The target is an EndoIII-related endonuclease from Bacillota, possibly just one domain of it.

Target sequence: MVLSNAFSKDAIAVDTHVFRVSNRIGLADSKDVLTTEKQLMEIIPKNLWSISHHLLIYHGRNLCTARKPKCDKCPVKEFCLYFKGRKI

Starting nanobody, numbered sequentially along the chain: DVQLVESGGGLVHPGGSLRLSCAASGRTSDIRTSGWFRQAPGKDREFVAAIYWLSGKTYYADSVQGRFTISRDNDKNSVYLQMNSLKPEDTAVYYCAAAYTYRGPRDPSNYNYWGRGTQVTVSS

Here is the predicted structure of the unmutated complex.
């Protein structure tokens, strides 16, 4: 259903939210979008690429913002390398 | 922080098997990638195998593909290397490594923590 509409793609789209969030959490570790895309596609099963993209965008828009991220309310802060001080 | 301890090395005849273990302690929830590297006397350290903790995806050096199997046990914070059909050229010190990233699992510079190593000797 939702998968048939979104699953037609051969890649995970990496916009500014996906880029910021994935690199902060530690799902990726890169300074460029193409490398981040490759890293995410290696660790996320293909059947989850579309939902992962949307979840990362939603998270970046609502909680893990570029300025003043709401880390105190973040449900994944215990796994987030940025919150735990491993990422600069 | 993160400490890695290897075990299971030893002396084995060609064609034999060994199982290496790597126990992780400390801030183990930060680990994203575990790997095995090896170094023979007079040679550079070389990649053997790696596993991504999230997906379980594995990578192997061509020289060990089909003979070695990397695995992990999340409950014990341990990573294993099952080594079958061992050859004299597999003789080396084997190092366990861990990284906070998923970038380039074959590149030793991407790994943040290293064990002290365990000797594997394959000899008649």
């Amino acid at each position: 259903m939702v998968l048939s509409n979104a699953f037609s793609k051969d890649a995970i789209a990496v916009d500014t939210h996906v880029f910021r969030v994935s690199n902060r959490i530690g799902l990726a570790d890169s300074k460029d979008v193409l490398t981040t895309e490759k890293q995410l596609m290696e660790i996320i099963p293909k059947n989850l690429w579309s939902i992962s993209h949307h979840l990362l965008i939603y998270h970046g828009r609502n909680l893990c913002t570029a300025r003043k991220p709401k880390c105190d309310k973040c449900p994944v802060k215990e796994f987030c390398l940025y919150f735990k001080g491993r990422k600069i | 922080d993160v400490q890695l301890v290897e075990s299971g090395g030893g002396l084995v005849h060609p064609g034999g098997s060994l199982r290496l273990s790597c126990a992780a302690s400390g801030r183990t929830s930060d680990i994203r990638t575990s790997g095995w590297f090896r170094q023979a006397p007079g040679k550079d350290r070389e990649f053997v195998a790696a596993i991504y903790w999230l997906s379980g995806k594995t990578y192997y050096a061509d020289s060990v593909q089909g003979r070695f199997t990397i695995s992990r046990d999340n409950d014990k914070n341990s990573v294993y290397l099952q080594m079958n059909s061992l050859k004299p050229e597999d003789t080396a010190v084997y190092y366990c490594a861990a990284a906070y990233t998923y970038r380039g699992p074959r590149d030793p510079s991407n790994y943040n923590y290293w064990g002290r190593g365990t000797q594997v000797t394959v000899s008649s």

Every structure here is a prediction, and every statement about binding is inferred from those models rather than measured.

What happens when the starting design, our first baseline, takes the mutation S55D? Binder S55, in CDR2, rests against the target's helical I43.

Result: The mutant is predicted to impair binding, and it has no reliable docked position. The new carboxylate may be repelled by nearby target E42.

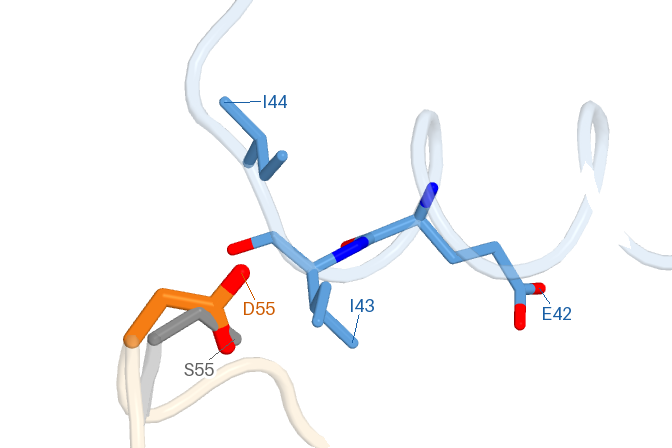
S55D overlaid on the baseline pose near target E42, I43 and I44, with the old side chain gray, the new one orange and target residues blue. Each close-up shows one of several predicted models, with close polar atoms joined by dashes; the discussion ignores those that don't recur across predictions.

How does Y100E fare? This CDR3 tyrosine lies against target L81 and R86.

Result: It ranks lower, with no dependable pose. Glutamate could in principle pair with R86, but it probably cannot replace the broad packing surface of a ring.

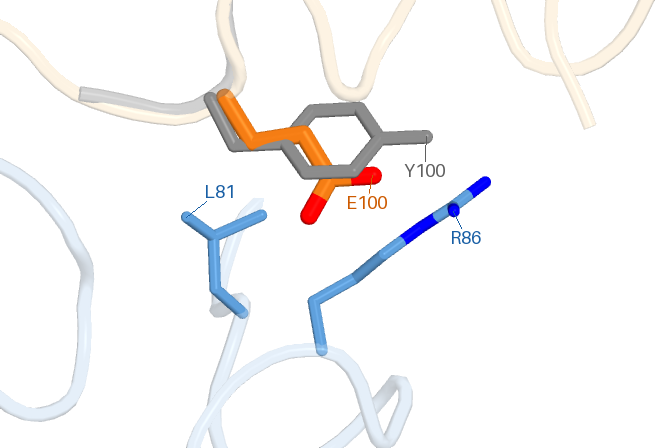
Y100E overlaid on the baseline pose, with target L81 and R86.

What if R32M, Y102V and R103D come together? In CDR1, R32 hydrogen-bonds to the backbone of target I25, G26 and F79 and touches L81. In CDR3, Y102 contacts target L27 and I43, while R103 forms a salt bridge with target D29.

Result: The combination is predicted to destabilize the complex, and its placement is uncertain. Lost hydrogen bonds, less bulk and an acid facing D29 could each contribute.

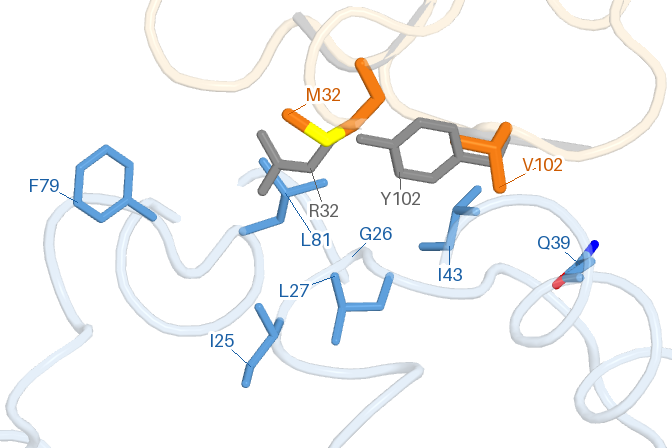
R32M and Y102V overlaid on the baseline pose, with target I25, G26, L27, I43 and F79.

What does S55I do to the spot where binder S55 meets target I43?

Result: The ranking is essentially unchanged, so serine stays. Isoleucine also leans on I43, but extra hydrophobic surface alone seems to offer little here.

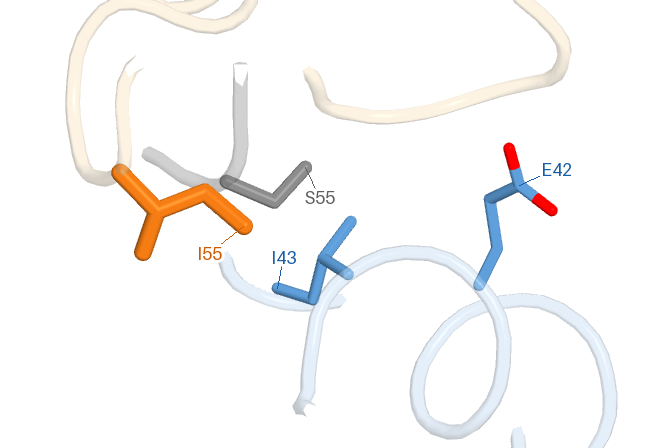
S55I beside target E42 and I43.

What is the effect of Y100F, which removes the hydroxyl from the binder ring lying on target L81 and R86?

Result: This mutant ranks far higher and becomes the baseline. F100 keeps the contact with R86 but leaves L81. Binder T101 gains a hydrogen bond to target D29, and binder R27 settles against target K84. Meanwhile, binder Y113 loses its hydrogen bond to R86, and R103 no longer packs against D29. A small resettling of the loops may help, though these exchanges do not clearly explain so large a gain.

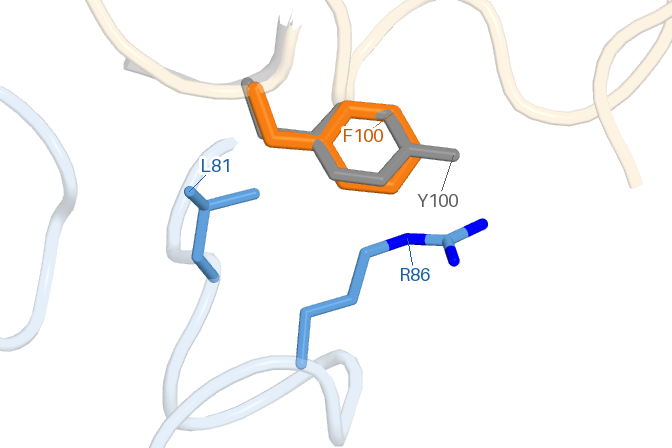
Y100F with target L81 and R86.

How do S29L, S55R and Y113F work together? Binder S29, in CDR1, hydrogen-bonds to target K84 and the backbone of E78. Binder S55 only grazes target I43, as Y113 in CDR3 does target R86.

Result: They are predicted to impair binding severely, leaving no trustworthy pose. Leucine cannot make the serine's side-chain hydrogen bonds, but the bulky arginine or the lost tyrosine hydroxyl may also matter.

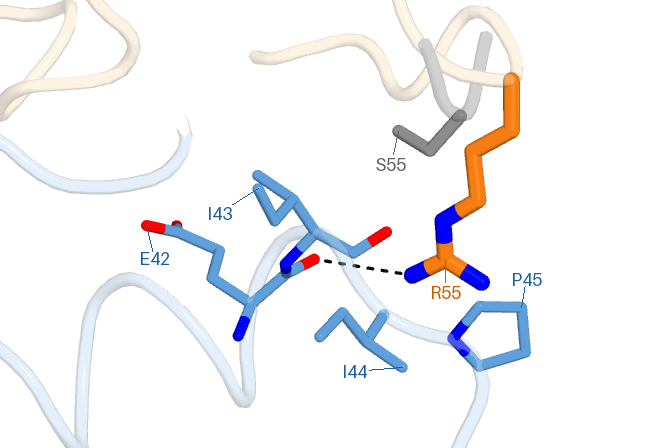
S55R with target E42, I43, I44 and P45.

What about R32M, S55F and Y102I? Binder R32 bonds to the backbone of target I25, G26 and F79 and lies against F79 and L81. S55 brushes target I43, and Y102 covers target L27 and I43.

Result: The mutant ranks far lower. F55 spreads over target I43, I44 and P45, and I102 meets A28, Q39 and I43. However, M32 only rests on G26, and binder D30 loses contact with target L81. The new packing may fail to repay the missing arginine hydrogen bonds, though no single mutation is isolated.

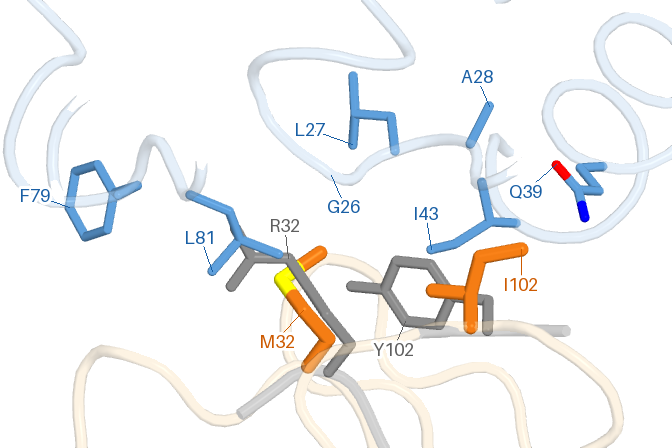
Y102I and R32M with target G26, L27, A28, Q39, I43, F79 and L81.

What follows from three CDR3 mutations, F100Y, Y102I and Y113Q? Binder F100 lies on target R86, Y102 sits against target L27 and I43, and Y113 makes only glancing contact with R86.

Result: Together they are predicted to improve binding, and all three enter the baseline. Y100 both packs against R86 and hydrogen-bonds to it, I102 shifts to target A28 and Q39, and Q113 has no persistent partner. Binder R103 regains its packing on target D29, while Y52 loses its packing on target E42. The credit cannot be divided, but the returning tyrosine suggests that the best ring at 100 may depend on its neighbors.

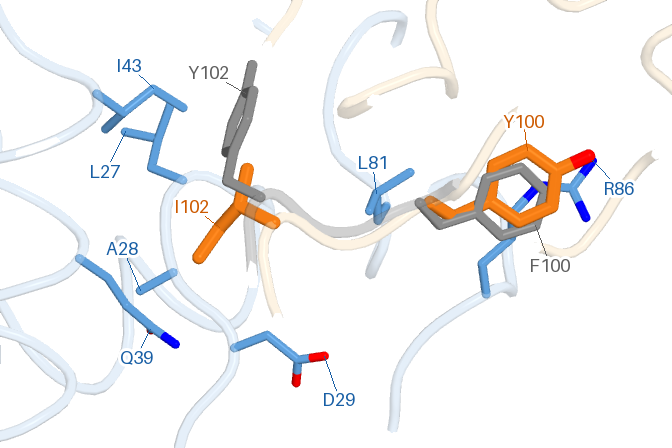
Y102I and F100Y with target L27, A28, D29, Q39, I43, L81 and R86.

What does R32L do on its own? The binder's arginine still bonds to the backbone of target I25, G26 and F79 and contacts F79 and L81.

Result: The complex is predicted to be greatly destabilized, with no settled pose. Leucine is hydrophobic like F79 and L81, but it cannot donate side-chain hydrogen bonds to backbone carbonyls. That ability is probably central to this position.

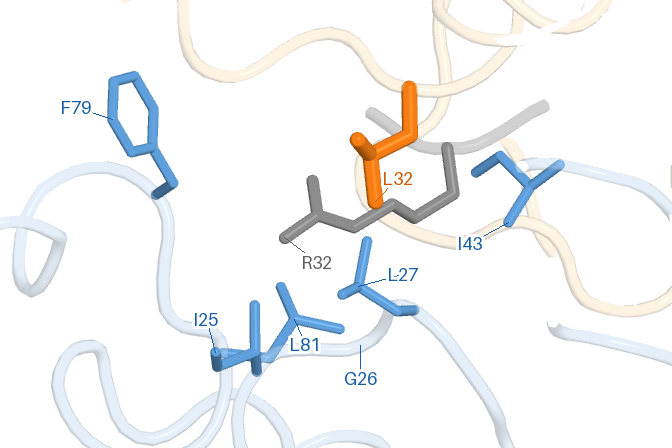
R32L with target I25, G26, L27, I43, F79 and L81.

How does the design respond to R103F? Binder R103 lies against D29 in a target loop and forms a salt bridge with it.

Result: It ranks far lower and cannot be placed with confidence. Phenylalanine supplies bulk without charge, which likely leaves the aspartate short of a partner.

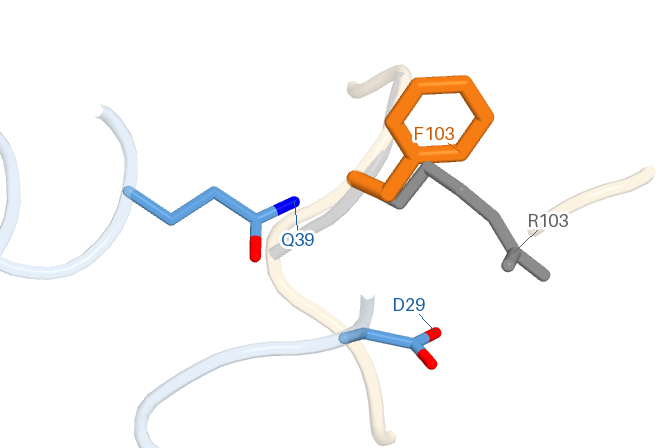
R103F overlaid on the baseline pose, with target D29 and Q39.

What comes of D30Y, T101N and I102Q? Binder D30, in CDR1, packs among target L81, K84 and R86 and forms salt bridges with the latter two. T101 touches and hydrogen-bonds to target D29, and I102 contacts target A28 and Q39.

Result: Predicted binding is heavily impaired, and no convincing pose emerges. Removing the acid between two positive side chains is a plausible cause, but the CDR3 mutations may share the blame.

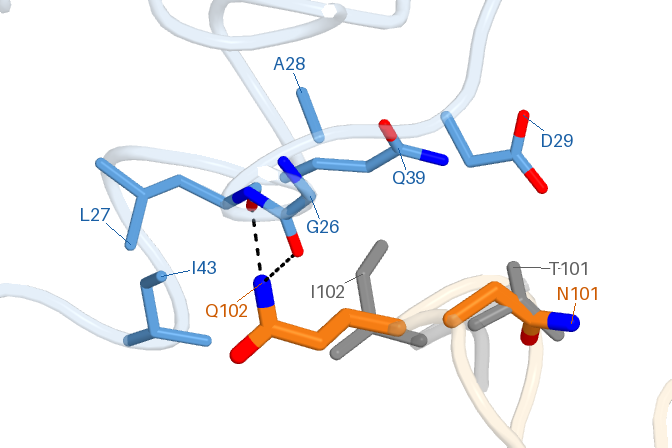
I102Q and T101N with target G26, L27, A28, D29, Q39 and I43.

Where does S55N lead? The binder's serine currently rests on target I43.

Result: The mutation is predicted to stabilize the complex and is carried forward. N55 keeps the I43 contact and adds hydrogen bonds to the backbone of target E42 and I43, while binder Y52 packs against E42 again. A neutral amide seems to suit this helical site because its side chain can donate hydrogen bonds, unlike those of aspartate and isoleucine.

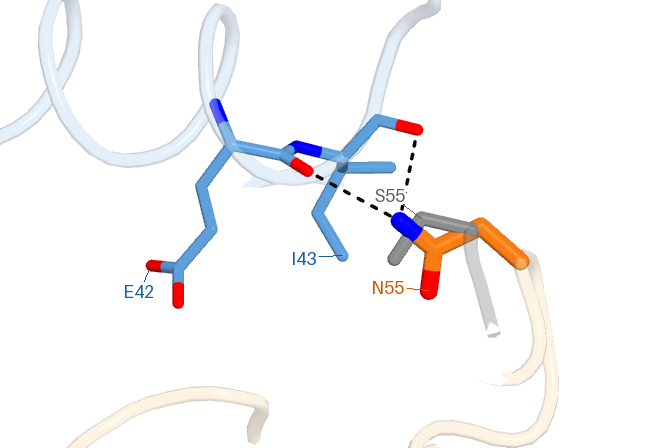
S55N beside target E42 and I43.

What if D30F, T101N and R103H are combined? Binder D30 pairs with target K84 and R86 and touches L81. T101 and R103 hold target D29 through a hydrogen bond and a salt bridge, respectively.

Result: The mutant ranks far lower, and its docking is unresolved. Phenylalanine is uncharged and histidine mostly so, which probably weakens charge pairing at two sites at once. T101N again cannot be judged separately.

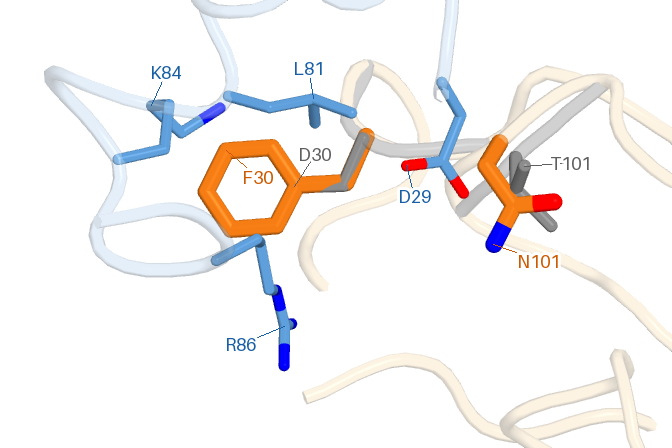
D30F and T101N overlaid on the baseline pose, with target D29, L81, K84 and R86.

How do D30Q, K57A and Y59I affect the complex? Binder D30 bridges target K84 and R86. In CDR2, K57 lies along target E42 and forms a salt bridge with it, and Y59 hydrogen-bonds to the same glutamate.

Result: They are predicted to destabilize it sharply, with no reliable binding arrangement. Glutamine is polar but lacks the negative charge, and neither alanine nor isoleucine can bond to E42. Either loss, or both, could be responsible.

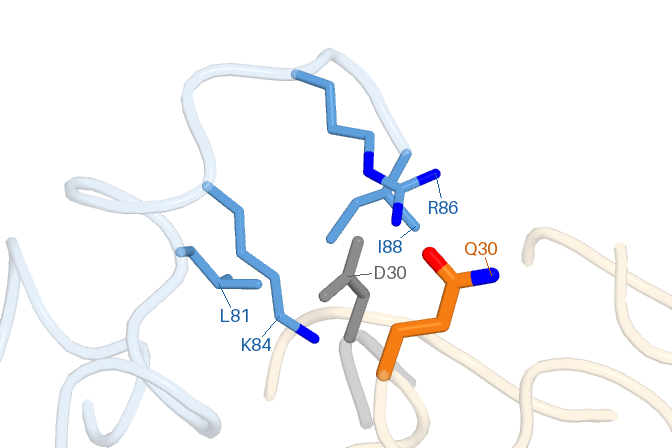
D30Q with target L81, K84, R86 and I88.

What happens with I102A, at the binder residue that contacts target A28 and Q39?

Result: It ranks far lower. Alanine merely skims target D29. Binder R103 gains a hydrogen bond to that residue's backbone, but CDR2 loosens: Y52 and K57 stop packing against target E42, and N55 loses its bond to the I43 backbone. A larger side chain at 102 may help seat both loops.

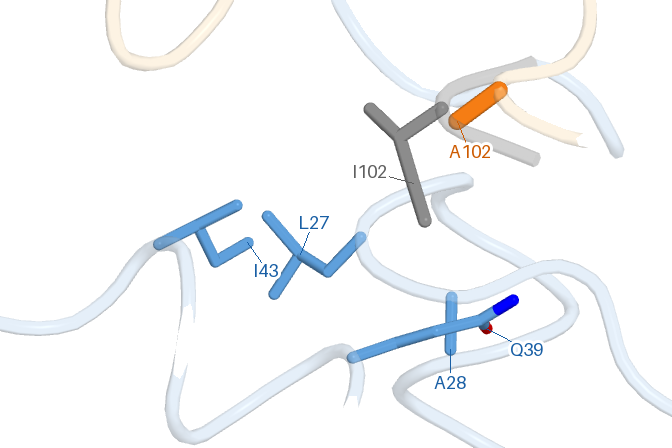
I102A with target L27, A28, Q39 and I43.

And what of I102Y, which puts the original ring in place of the isoleucine touching target A28 and Q39?

Result: Predicted binding is about the same, and the baseline keeps isoleucine. Y102 returns to target L27 and I43. Binder Y52 gains a hydrogen bond to target E42, while N55 loses its bond to the E42 backbone and its packing on I43. The two side chains appear to fill this area in different but comparable ways.

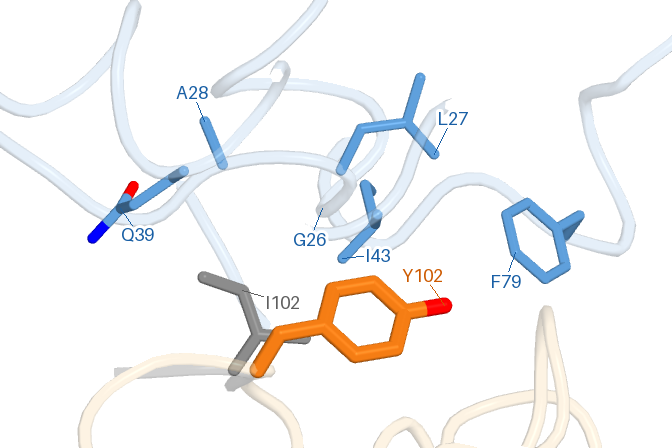
I102Y with target G26, L27, A28, Q39, I43 and F79.

How does Y52D fare? This CDR2 tyrosine lies across target E42 and I43.

Result: A large impairment of binding is predicted, and the pose becomes uncertain. The mutation removes a ring and brings negative charge toward E42, and both are likely costly.

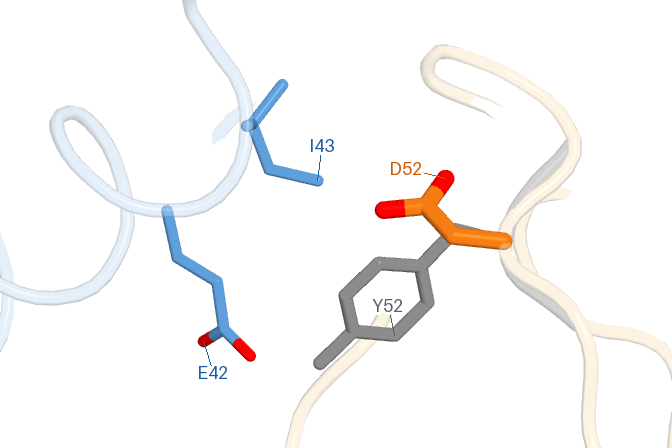
Y52D overlaid on the baseline pose, with target E42 and I43.

The best design overall carries S55N, Y102I and Y113Q, with position 100 back at its original tyrosine. It ranks far higher than the start, and its interface is predicted with confidence.

Final sequence: DVQLVESGGGLVHPGGSLRLSCAASGRTSDIRTSGWFRQAPGKDREFVAAIYWLNGKTYYADSVQGRFTISRDNDKNSVYLQMNSLKPEDTAVYYCAAAYTIRGPRDPSNYNQWGRGTQVTVSS

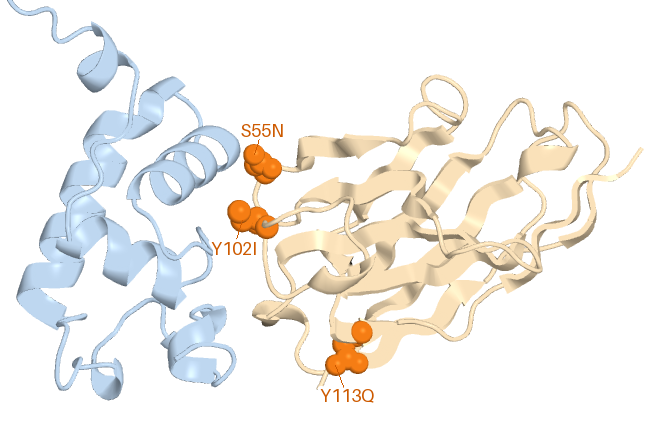
The final complex, with the target pale blue, the binder pale orange and side chains that differ from the start as orange spheres.

So what does this target want from a binder? The predictions favor arginine at binder position 32, bonding to the backbone of target I25, G26 and F79, and arginine at 103, pairing with target D29. They favor an aromatic ring at 100 against target R86, and a sizable side chain at 102, either isoleucine or tyrosine. Around target E42 and I43, they favor tyrosine at binder position 52 and a neutral hydrogen-bond donor, asparagine, at 55.

The modelled interface also uses binder S29 and D30 at the target's positive K84 and R86 patch, T101 at target D29, and K57 and Y59 at target E42. These look worth keeping, although they were only mutated in combinations.

The predictions argue against acids at binder positions 52, 55 and 100, against shrinking 102 to alanine, and against trading either key arginine for a hydrophobic residue.